# Side-chain changes in a nanobody modelled against a Xanthobacter DUF2188 protein

The target is a DUF2188 domain-containing protein from Xanthobacter, and the sequence used may cover just one domain of it.

Target sequence: MQKTEQRAFAAVWTGGKRDVIVAGTVRGLASEARAAAAAYWSGGWPEAKRRGWRIRPVLIRVEDETQETGHDR

The site considered here draws on strands (Trp13, Trp53), loops (Val20, Ile21, Val22, Trp41, Ser42) and helices (Ala23, Gly24, Ala39, Tyr40, Arg51). The binder is a 119-residue nanobody, numbered sequentially rather than by an antibody scheme.

Starting sequence: QVQLQESGGGLVQAGGSLRLSCAASGIISDFNIMAWYRQTPGKQRERIAIIFTEDQTSYVDSVKGRFTISRDDAKNTMYLQMNSLIPEDTAVYYCNLELLAPGSNGPFWGRGTQVTVSS

This is the structural model for those sequences.
Amino acid sequence: MQKTEQRAFAAVWTGGKRDVIVAGTVRGLASEARAAAAAYWSGGWPEAKRRGWRIRPVLIRVEDETQETGHDR
Amino acid sequence: QVQLQESGGGLVQAGGSLRLSCAASGIISDFNIMAWYRQTPGKQRERIAIIFTEDQTSYVDSVKGRFTISRDDAKNTMYLQMNSLIPEDTAVYYCNLELLAPGSNGPFWGRGTQVTVSS
Repeated sequence: MQKTEQRAFAAVWTGGKRDVIVAGTVRGLASEARAAAAAYWSGGWPEAKRRGWRIRPVLIRVEDETQETGHDR
Repeated sequence: QVQLQESGGGLVQAGGSLRLSCAASGIISDFNIMAWYRQTPGKQRERIAIIFTEDQTSYVDSVKGRFTISRDDAKNTMYLQMNSLIPEDTAVYYCNLELLAPGSNGPFWGRGTQVTVSS
């Protein structure tokens, strides 16, 4: 487990071929992420949920500058 | 960098129609949220319509049934069709873009276009 990694929560859209994180909803608490997601839709969280949005735990990792080693070739 | 440019505003009589456009330039991800906001003097900017990937849309109650948000991905342009306009729709209208790709900047805002509805 990397020391620069921390857990958070975000809305994830699950209605397509791939899950898509709604980056503007990333928060430290699931309830906060849900409130942020709800604000996108006039019908609030019930509408977001009907449209395939789900609150999921996510990992946030600080990337090292050297992780692009293939780029420097 | 993404730049947004609104057009289509102007003066219109009550009951009339206008179509606003928001052209986006720069690198646009396949997944994004676009929205229209409006603002009258002395009030907070209000999100009135959104379009999420693959044409999912939402509207505030005051515009439902009268306004339609849409997008043309080939032109990187979002539209707001505004029908049955009333004087209360008078405002500066702004387009807004949120890119959902990793490493994306934003949100991005247009400069706004004035819509004035006369009685």

All structures and affinity changes described here are computed, not measured in the laboratory. Each candidate is made from and compared with the template, the best design up to that point. The starting design has no reliable placement on the target, so its contacts cannot be assigned.

## The CDR2 loop

Candidate 1 changes binder serine 58 to tyrosine. This is expected to reduce affinity. The placement remains uncertain, so contacts cannot explain the cost of the larger ring, and serine stays.

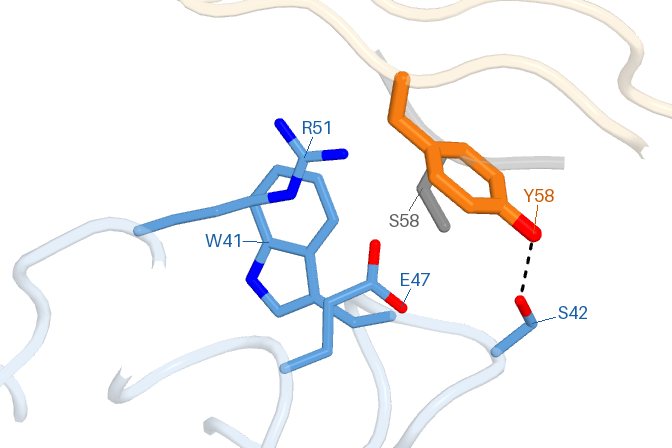
Serine 58 to tyrosine near target Trp41, Ser42, Glu47 and Arg51, with the old side chain gray, the new one orange and target residues blue. These views use one predicted model apiece and draw its polar contacts as dashes; some don't hold up in repeat predictions, and the text doesn't count them.

Candidate 2 changes glutamate 54 to isoleucine and glutamine 56 to methionine in the binder. Predicted affinity is essentially unchanged. Trading these polar groups for hydrophobic ones yields no defined complex, and neither change is kept.

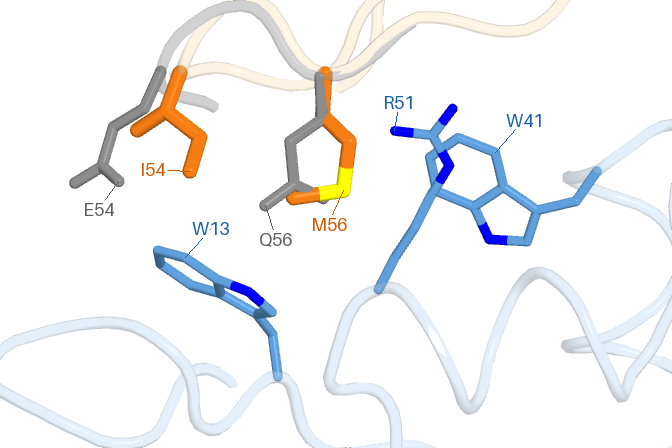
Glutamine 56 to methionine and glutamate 54 to isoleucine, with target Trp13, Trp41 and Arg51.

In candidate 3, binder tyrosine 59 to phenylalanine removes a hydroxyl group. Little effect on affinity is expected. The binding mode is still unresolved, and the template keeps tyrosine.

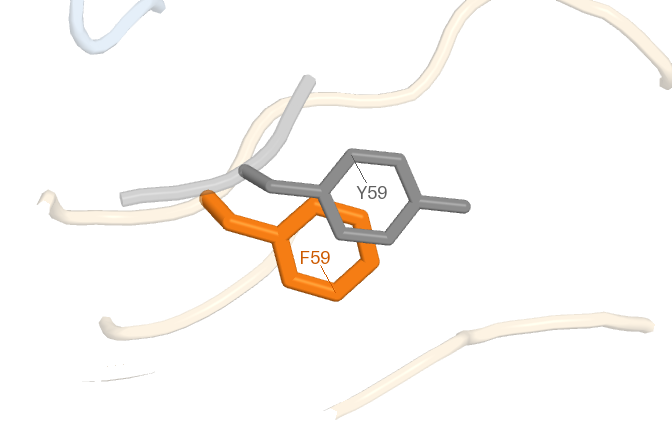
Tyrosine 59 to phenylalanine, with no target residue near enough to draw.

## CDR1 and the other binding loops

Candidate 4 combines phenylalanine 31 to methionine and isoleucine 33 to tyrosine in CDR1 with glutamate 98 to phenylalanine in CDR3. The set is expected to reduce affinity and is dropped. With no dependable structure, the loss cannot be traced to any one change.

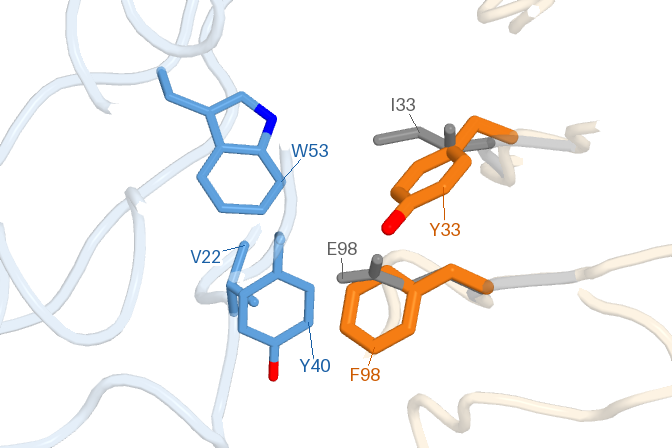
Glutamate 98 to phenylalanine and isoleucine 33 to tyrosine near target Val22, Tyr40 and Trp53, with the old binder overlaid on the new pose.

Candidate 5 changes binder phenylalanine 31 to tyrosine, threonine 53 to phenylalanine and glutamine 56 to arginine. A reduction in affinity is expected. All three side chains grow, but the model is too uncertain to show whether crowding is responsible. The template stands.

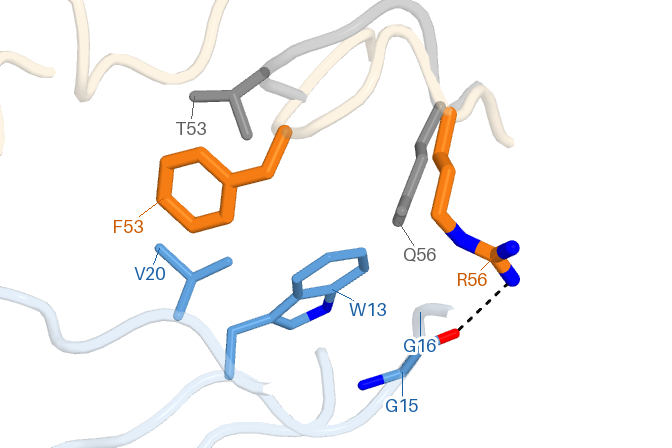
Glutamine 56 to arginine and threonine 53 to phenylalanine near target Trp13, Gly15, Gly16 and Val20, with the old binder overlaid on the new pose.

The binder changes in candidate 6 are phenylalanine 31 to isoleucine, isoleucine 33 to arginine and glutamate 54 to tyrosine. Together they are expected to reduce affinity and are discarded. No credible interface emerges to explain why.

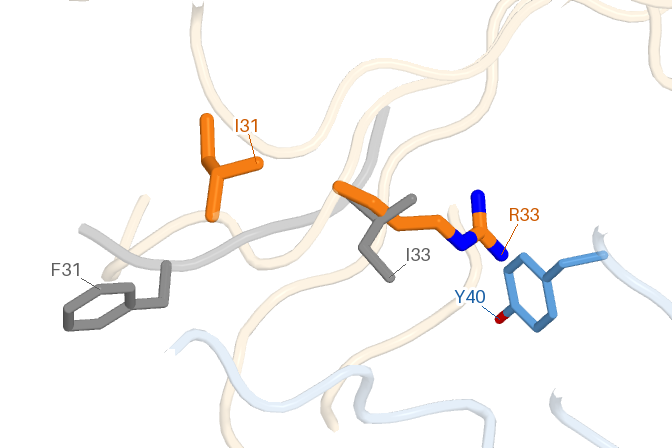
Isoleucine 33 to arginine and phenylalanine 31 to isoleucine near target Tyr40, with the old binder overlaid on the new pose.

Candidate 7 pairs threonine 53 to leucine with glutamate 54 to isoleucine in CDR2. Affinity is expected to stay about level. The added aliphatic surface does not settle the nanobody on the target, and the pair is not retained.

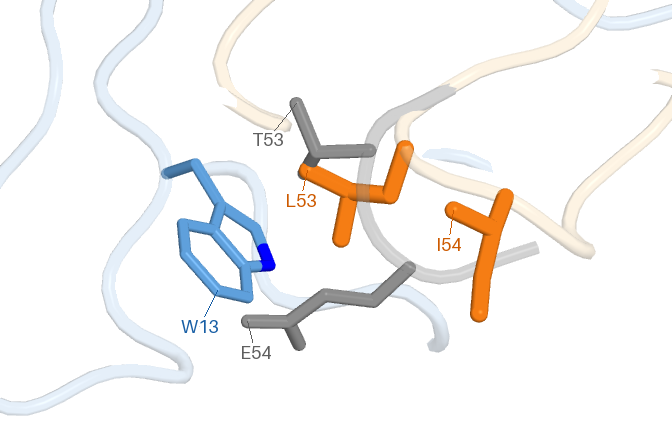
Threonine 53 to leucine and glutamate 54 to isoleucine, with target Trp13.

Candidate 8 changes only binder phenylalanine 31 to valine. This is expected to enhance affinity, and the candidate becomes the template. The nanobody now takes a defined position, with Val31 against target Trp13. A compact hydrophobic group may allow an approach that the phenyl ring hinders. The earlier replacements here, including the similar isoleucine, came with other changes and cannot be judged separately.

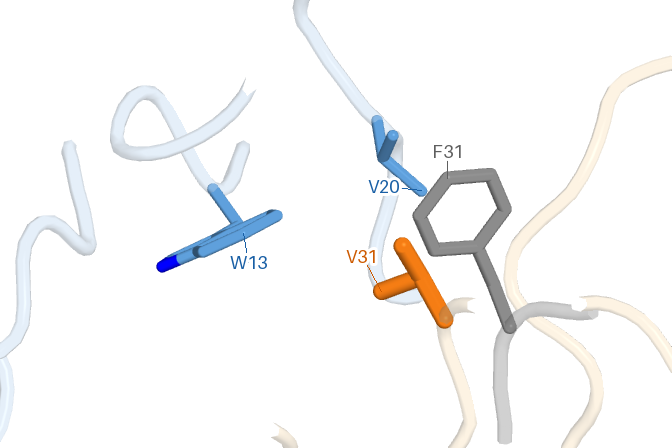
Phenylalanine 31 to valine, with target Trp13 and Val20.

## The surfaces around target Trp41 and Val20

Candidate 9 changes binder glutamate 54 to aspartate, serine 58 to aspartate and asparagine 105 to aspartate. In the template, Ser58 rests on target Trp41 and hydrogen-bonds to target Ser42, including its backbone, while the other two make no persistent contact. The combination is expected to reduce affinity and is set aside. The defined placement disappears. Added negative charge may contribute, but no single aspartate can be blamed.

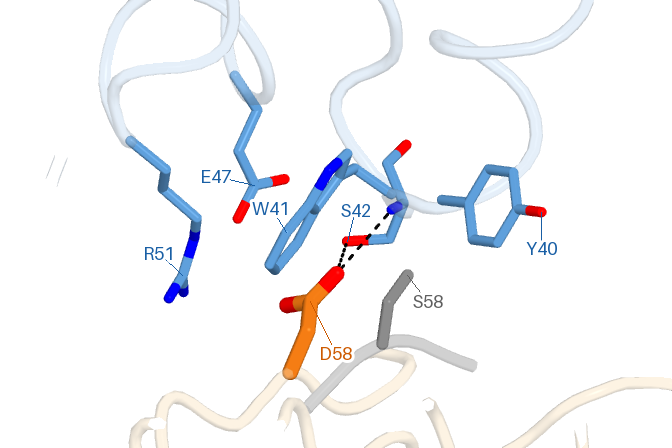
Serine 58 to aspartate, with target Tyr40, Trp41, Ser42, Glu47 and Arg51.

Candidate 10 changes binder glutamine 56 to glutamate and leucine 100 to asparagine. Gln56 lies against target Trp41 and Arg51 and hydrogen-bonds to the arginine, while Leu100 covers target Val20 and Val22. The pair is expected to reduce affinity sharply and is dropped. No reliable complex remains, perhaps because two separate contact patches are disturbed at once.

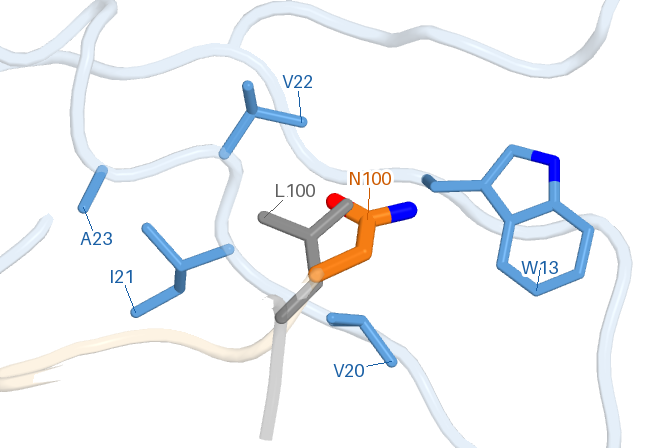
Leucine 100 to asparagine near target Trp13 and Val20 through Ala23, with the variant overlaid on the earlier design's pose.

Candidate 11 changes binder valine 31 to arginine, phenylalanine 52 to isoleucine and alanine 101 to leucine. Val31 contacts target Trp13, Phe52 sits among target Trp13, Trp41 and Trp53, and Ala101 grazes target Val20. A large reduction in affinity is expected, so the template stands. The placement becomes uncertain. Removing the ring from the tryptophan cluster is a plausible cause, as is putting a long, charged side chain at position 31.

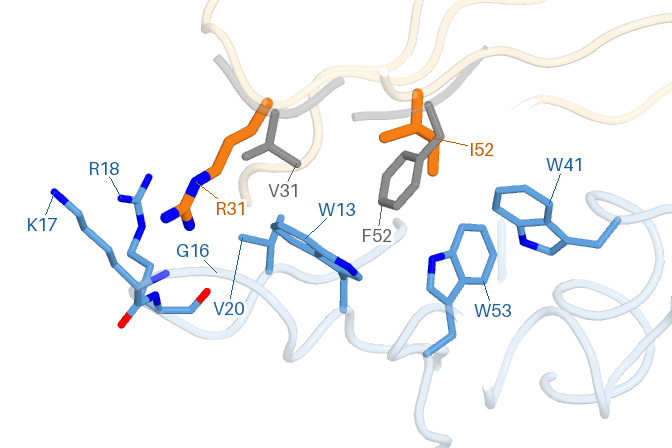
Phenylalanine 52 to isoleucine and valine 31 to arginine near target Trp13, Arg18, Val20, Trp41 and Trp53, with the variant overlaid on the earlier design's pose.

Candidate 12 isolates binder glutamine 56 to glutamate, at the contact with target Trp41 and Arg51. It is expected to reduce affinity, though less than candidate 10, and glutamine stays. The complex again loses definition. Glutamate could in principle pair with the arginine, but partly burying a charge against the tryptophan may cost more than that pairing returns.

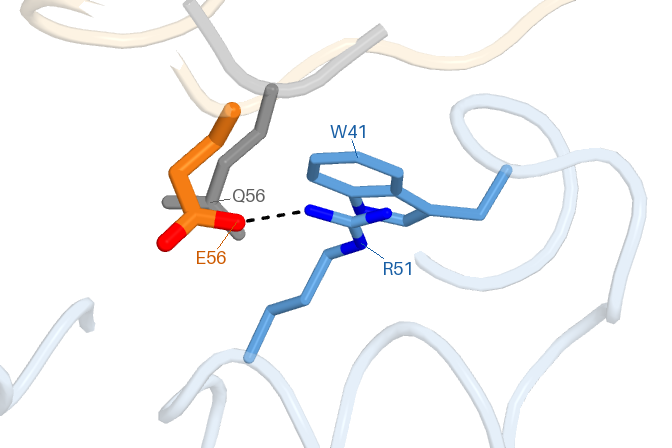
Glutamine 56 to glutamate, with target Trp41 and Arg51.

Candidate 13 changes binder threonine 53, which touches target Trp13, to isoleucine, and leucine 100, which covers target Val20 and Val22, to asparagine. This pair is expected to reduce affinity and is not kept. Ile53 reaches target Trp13 and Val20, and Asn100 hydrogen-bonds to the backbone of target Ile21 and Ala23. Binder Arg47 gains a bond to the target Tyr40 backbone, and binder Glu54 and Gln56 meet target Trp13. However, binder Val31 leaves target Trp13 and binder Ile33 leaves target Trp53. These mixed shifts do not clearly explain the loss.

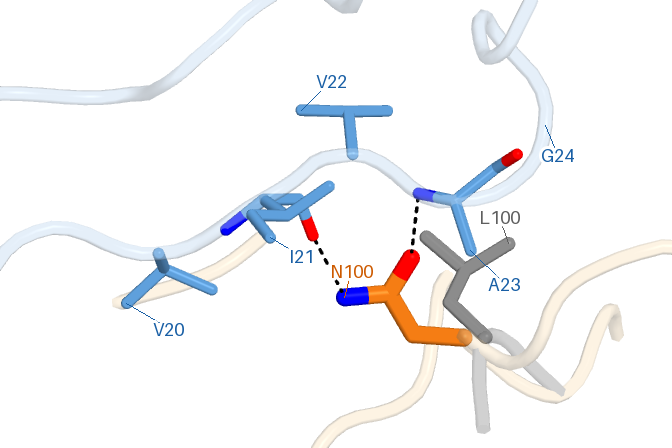
Leucine 100 to asparagine near target Val20 through Gly24, with the old binder overlaid on the new pose.

## The interface from target Trp13 to Ser42

Candidate 14 changes binder glutamate 54 to glycine, serine 58 to aspartate and leucine 100 to asparagine. Glu54 has no lasting contact, Ser58 engages target Trp41 and Ser42, and Leu100 lies on target Val20 and Val22. The combination is expected to enhance affinity and becomes the template. Gly54 brushes target Trp13, Asp58 preserves the serine's contacts despite the like charge of nearby target Glu47, and Asn100 bonds to the target Ile21 and Ala23 backbone.

Much of the rearrangement in candidate 13 recurs, including the Arg47 bond and the lost CDR1 contacts, and binder Phe52 now also meets target Val22. Because Asp58 and Asn100 both appear in less favorable candidates, their value seems to depend on context. Removing the glutamate may help the loop settle, but no variant isolates that change.

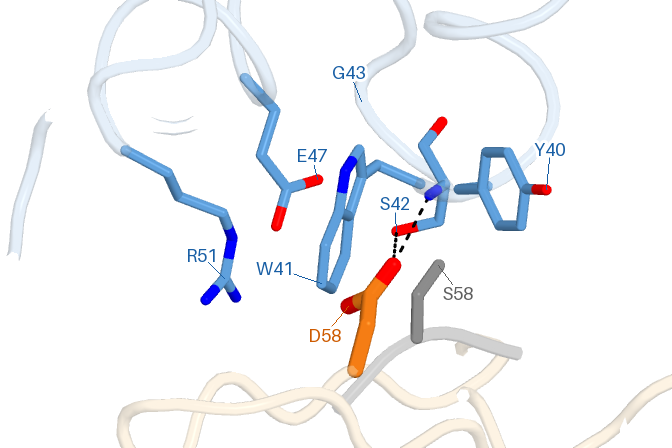
Serine 58 to aspartate, with target Tyr40 through Gly43, Glu47 and Arg51.

Candidate 15 changes binder isoleucine 50, which rests on target Tyr40 and Trp41, to leucine, and glycine 54, at the edge of target Trp13, to phenylalanine. Enhanced affinity is expected, and both changes enter the template. Leu50 only skims target Tyr40, whereas Phe54 nestles against target Trp13, Val20 and Trp53. Binder Phe52 trades target Val22 for Tyr40, and binder Thr53 leaves target Trp13. New hydrogen bonds join binder Gln56 to the target Arg51 backbone and the binder Tyr59 backbone to target Ser42. Covering the hydrophobic patch with a ring probably helps, although leucine may share the credit.

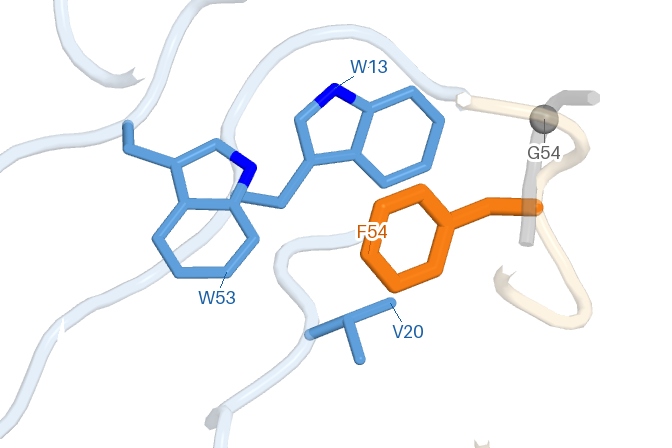
Glycine 54 to phenylalanine, with target Trp13, Val20 and Trp53.

In candidate 16, binder phenylalanine 54 to proline replaces the ring lying on target Trp13, Val20 and Trp53. The change is expected to reduce affinity, so phenylalanine stays. Pro54 makes no sustained contact. Binder Phe52 and Thr53 move onto target Trp13, and Phe52 gives up target Tyr40. This suggests that the ring at 54 is useful in this arrangement, though proline may also strain the loop.

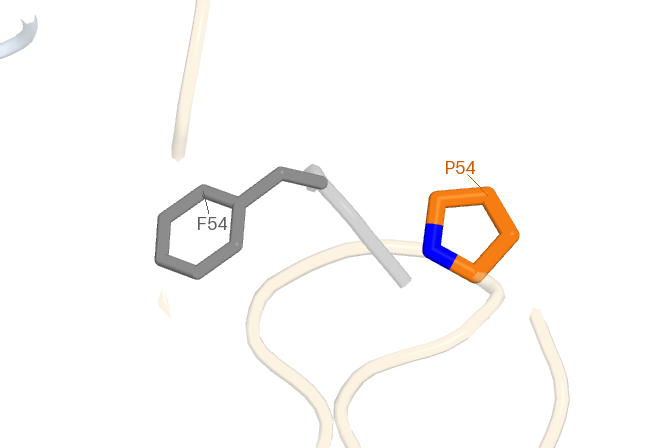
Phenylalanine 54 to proline, with the old binder overlaid on the new pose and no target residue near enough to draw.

Candidate 17 changes binder isoleucine 33 to asparagine, aspartate 58 to serine and tyrosine 59 to aspartate. Ile33 lightly touches target Tyr40, Asp58 contacts target Trp41 and bonds to Ser42, and the Tyr59 backbone bonds to the same serine. The set is expected to reduce affinity greatly and is dropped. Asn33 remains marginal, Ser58 stays on target Trp41 but bonds to the Tyr40 backbone, and Asp59 disengages. Binder Val31 also loses target Val20, Glu98 its packing on target Tyr40, and Asn100 its bond to target Ile21. Serine 58 bonds to target Ser42 in an earlier template, so these losses probably reflect a wider shift rather than that change alone.

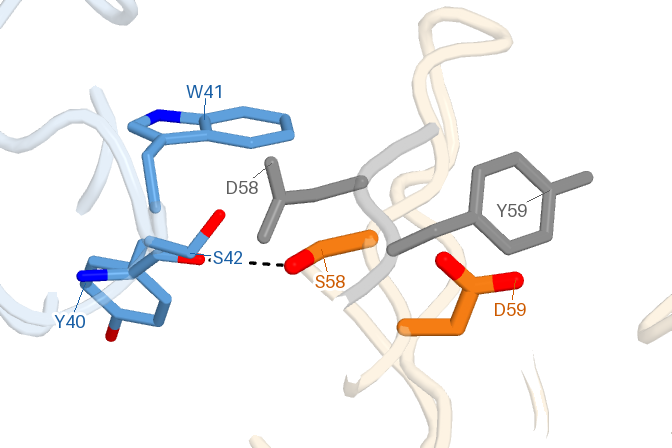
Aspartate 58 to serine and tyrosine 59 to aspartate, with target Tyr40, Trp41 and Ser42.

Candidate 18 changes binder leucine 50 to isoleucine, phenylalanine 54 to glycine and aspartate 58 to tyrosine. Leu50 skims target Tyr40, Phe54 covers target Trp13, Val20 and Trp53, and Asp58 engages target Trp41 and Ser42. Affinity is expected to be strongly reduced, and the template stands. No trustworthy placement survives. The sequence differs from the well-placed candidate 14 only by Tyr58, suggesting that a bulky ring fits poorly there, consistent with candidate 1.

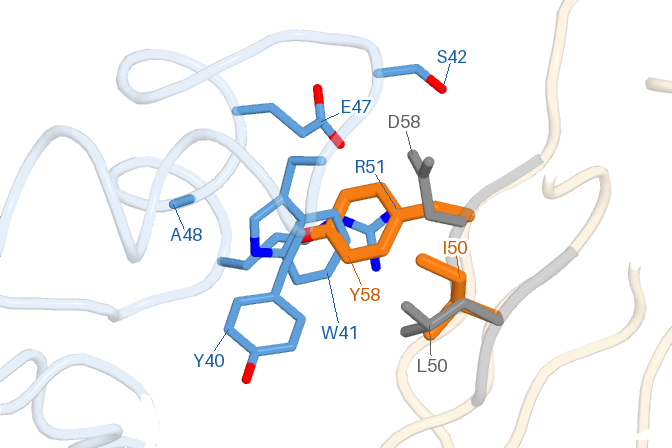
Aspartate 58 to tyrosine and leucine 50 to isoleucine near target Tyr40, Trp41, Ser42, Glu47 and Arg51, with the variant overlaid on the earlier design's pose.

## The whole interface

Candidate 15 is the best design overall, carrying Val31, Leu50, Phe54, Asp58 and Asn100. It is expected to have much higher affinity than the starting nanobody, and its interface is modelled with moderate confidence.

Final sequence: QVQLQESGGGLVQAGGSLRLSCAASGIISDVNIMAWYRQTPGKQRERIALIFTFDQTDYVDSVKGRFTISRDDAKNTMYLQMNSLIPEDTAVYYCNLELNAPGSNGPFWGRGTQVTVSS

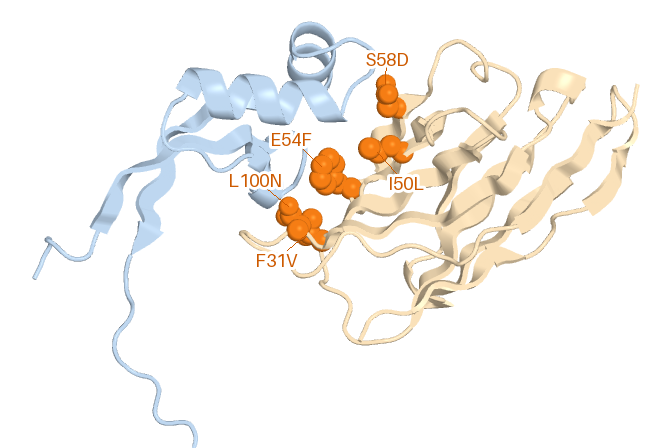
The final complex, with the target pale blue, the binder pale orange and side chains that differ from the start as orange spheres.

The predictions favor a binder whose CDR2 brings aromatic rings to the target's aromatic surface: Phe52 against target Tyr40, Trp41 and Trp53, and Phe54 against target Trp13, Val20 and Trp53. Position 56 suits a neutral amide that bonds to target Arg51 and Trp53. Position 58 suits a small polar side chain that reaches target Ser42, with backbone bonds from binder Thr57 to target Arg51 and from binder Tyr59 to target Ser42 on either side.

Outside CDR2, the models favor a compact hydrophobic residue at binder position 31, beside target Val20. Binder Asn100 bonds to the target Ile21 and Ala23 backbone, though its benefit depends on the accompanying changes, and binder Pro102 rests on that alanine. Binder Glu98 bonds to target Tyr40 and framework Arg47 to the target Ala39 and Tyr40 backbone, although neither is tested alone.

The predictions argue against glutamate at binder position 56, proline at 54 and tyrosine at 58. Less certainly, because the changes come in groups, they also disfavor losing the ring at 52, arginine at 31 and aspartate at 59.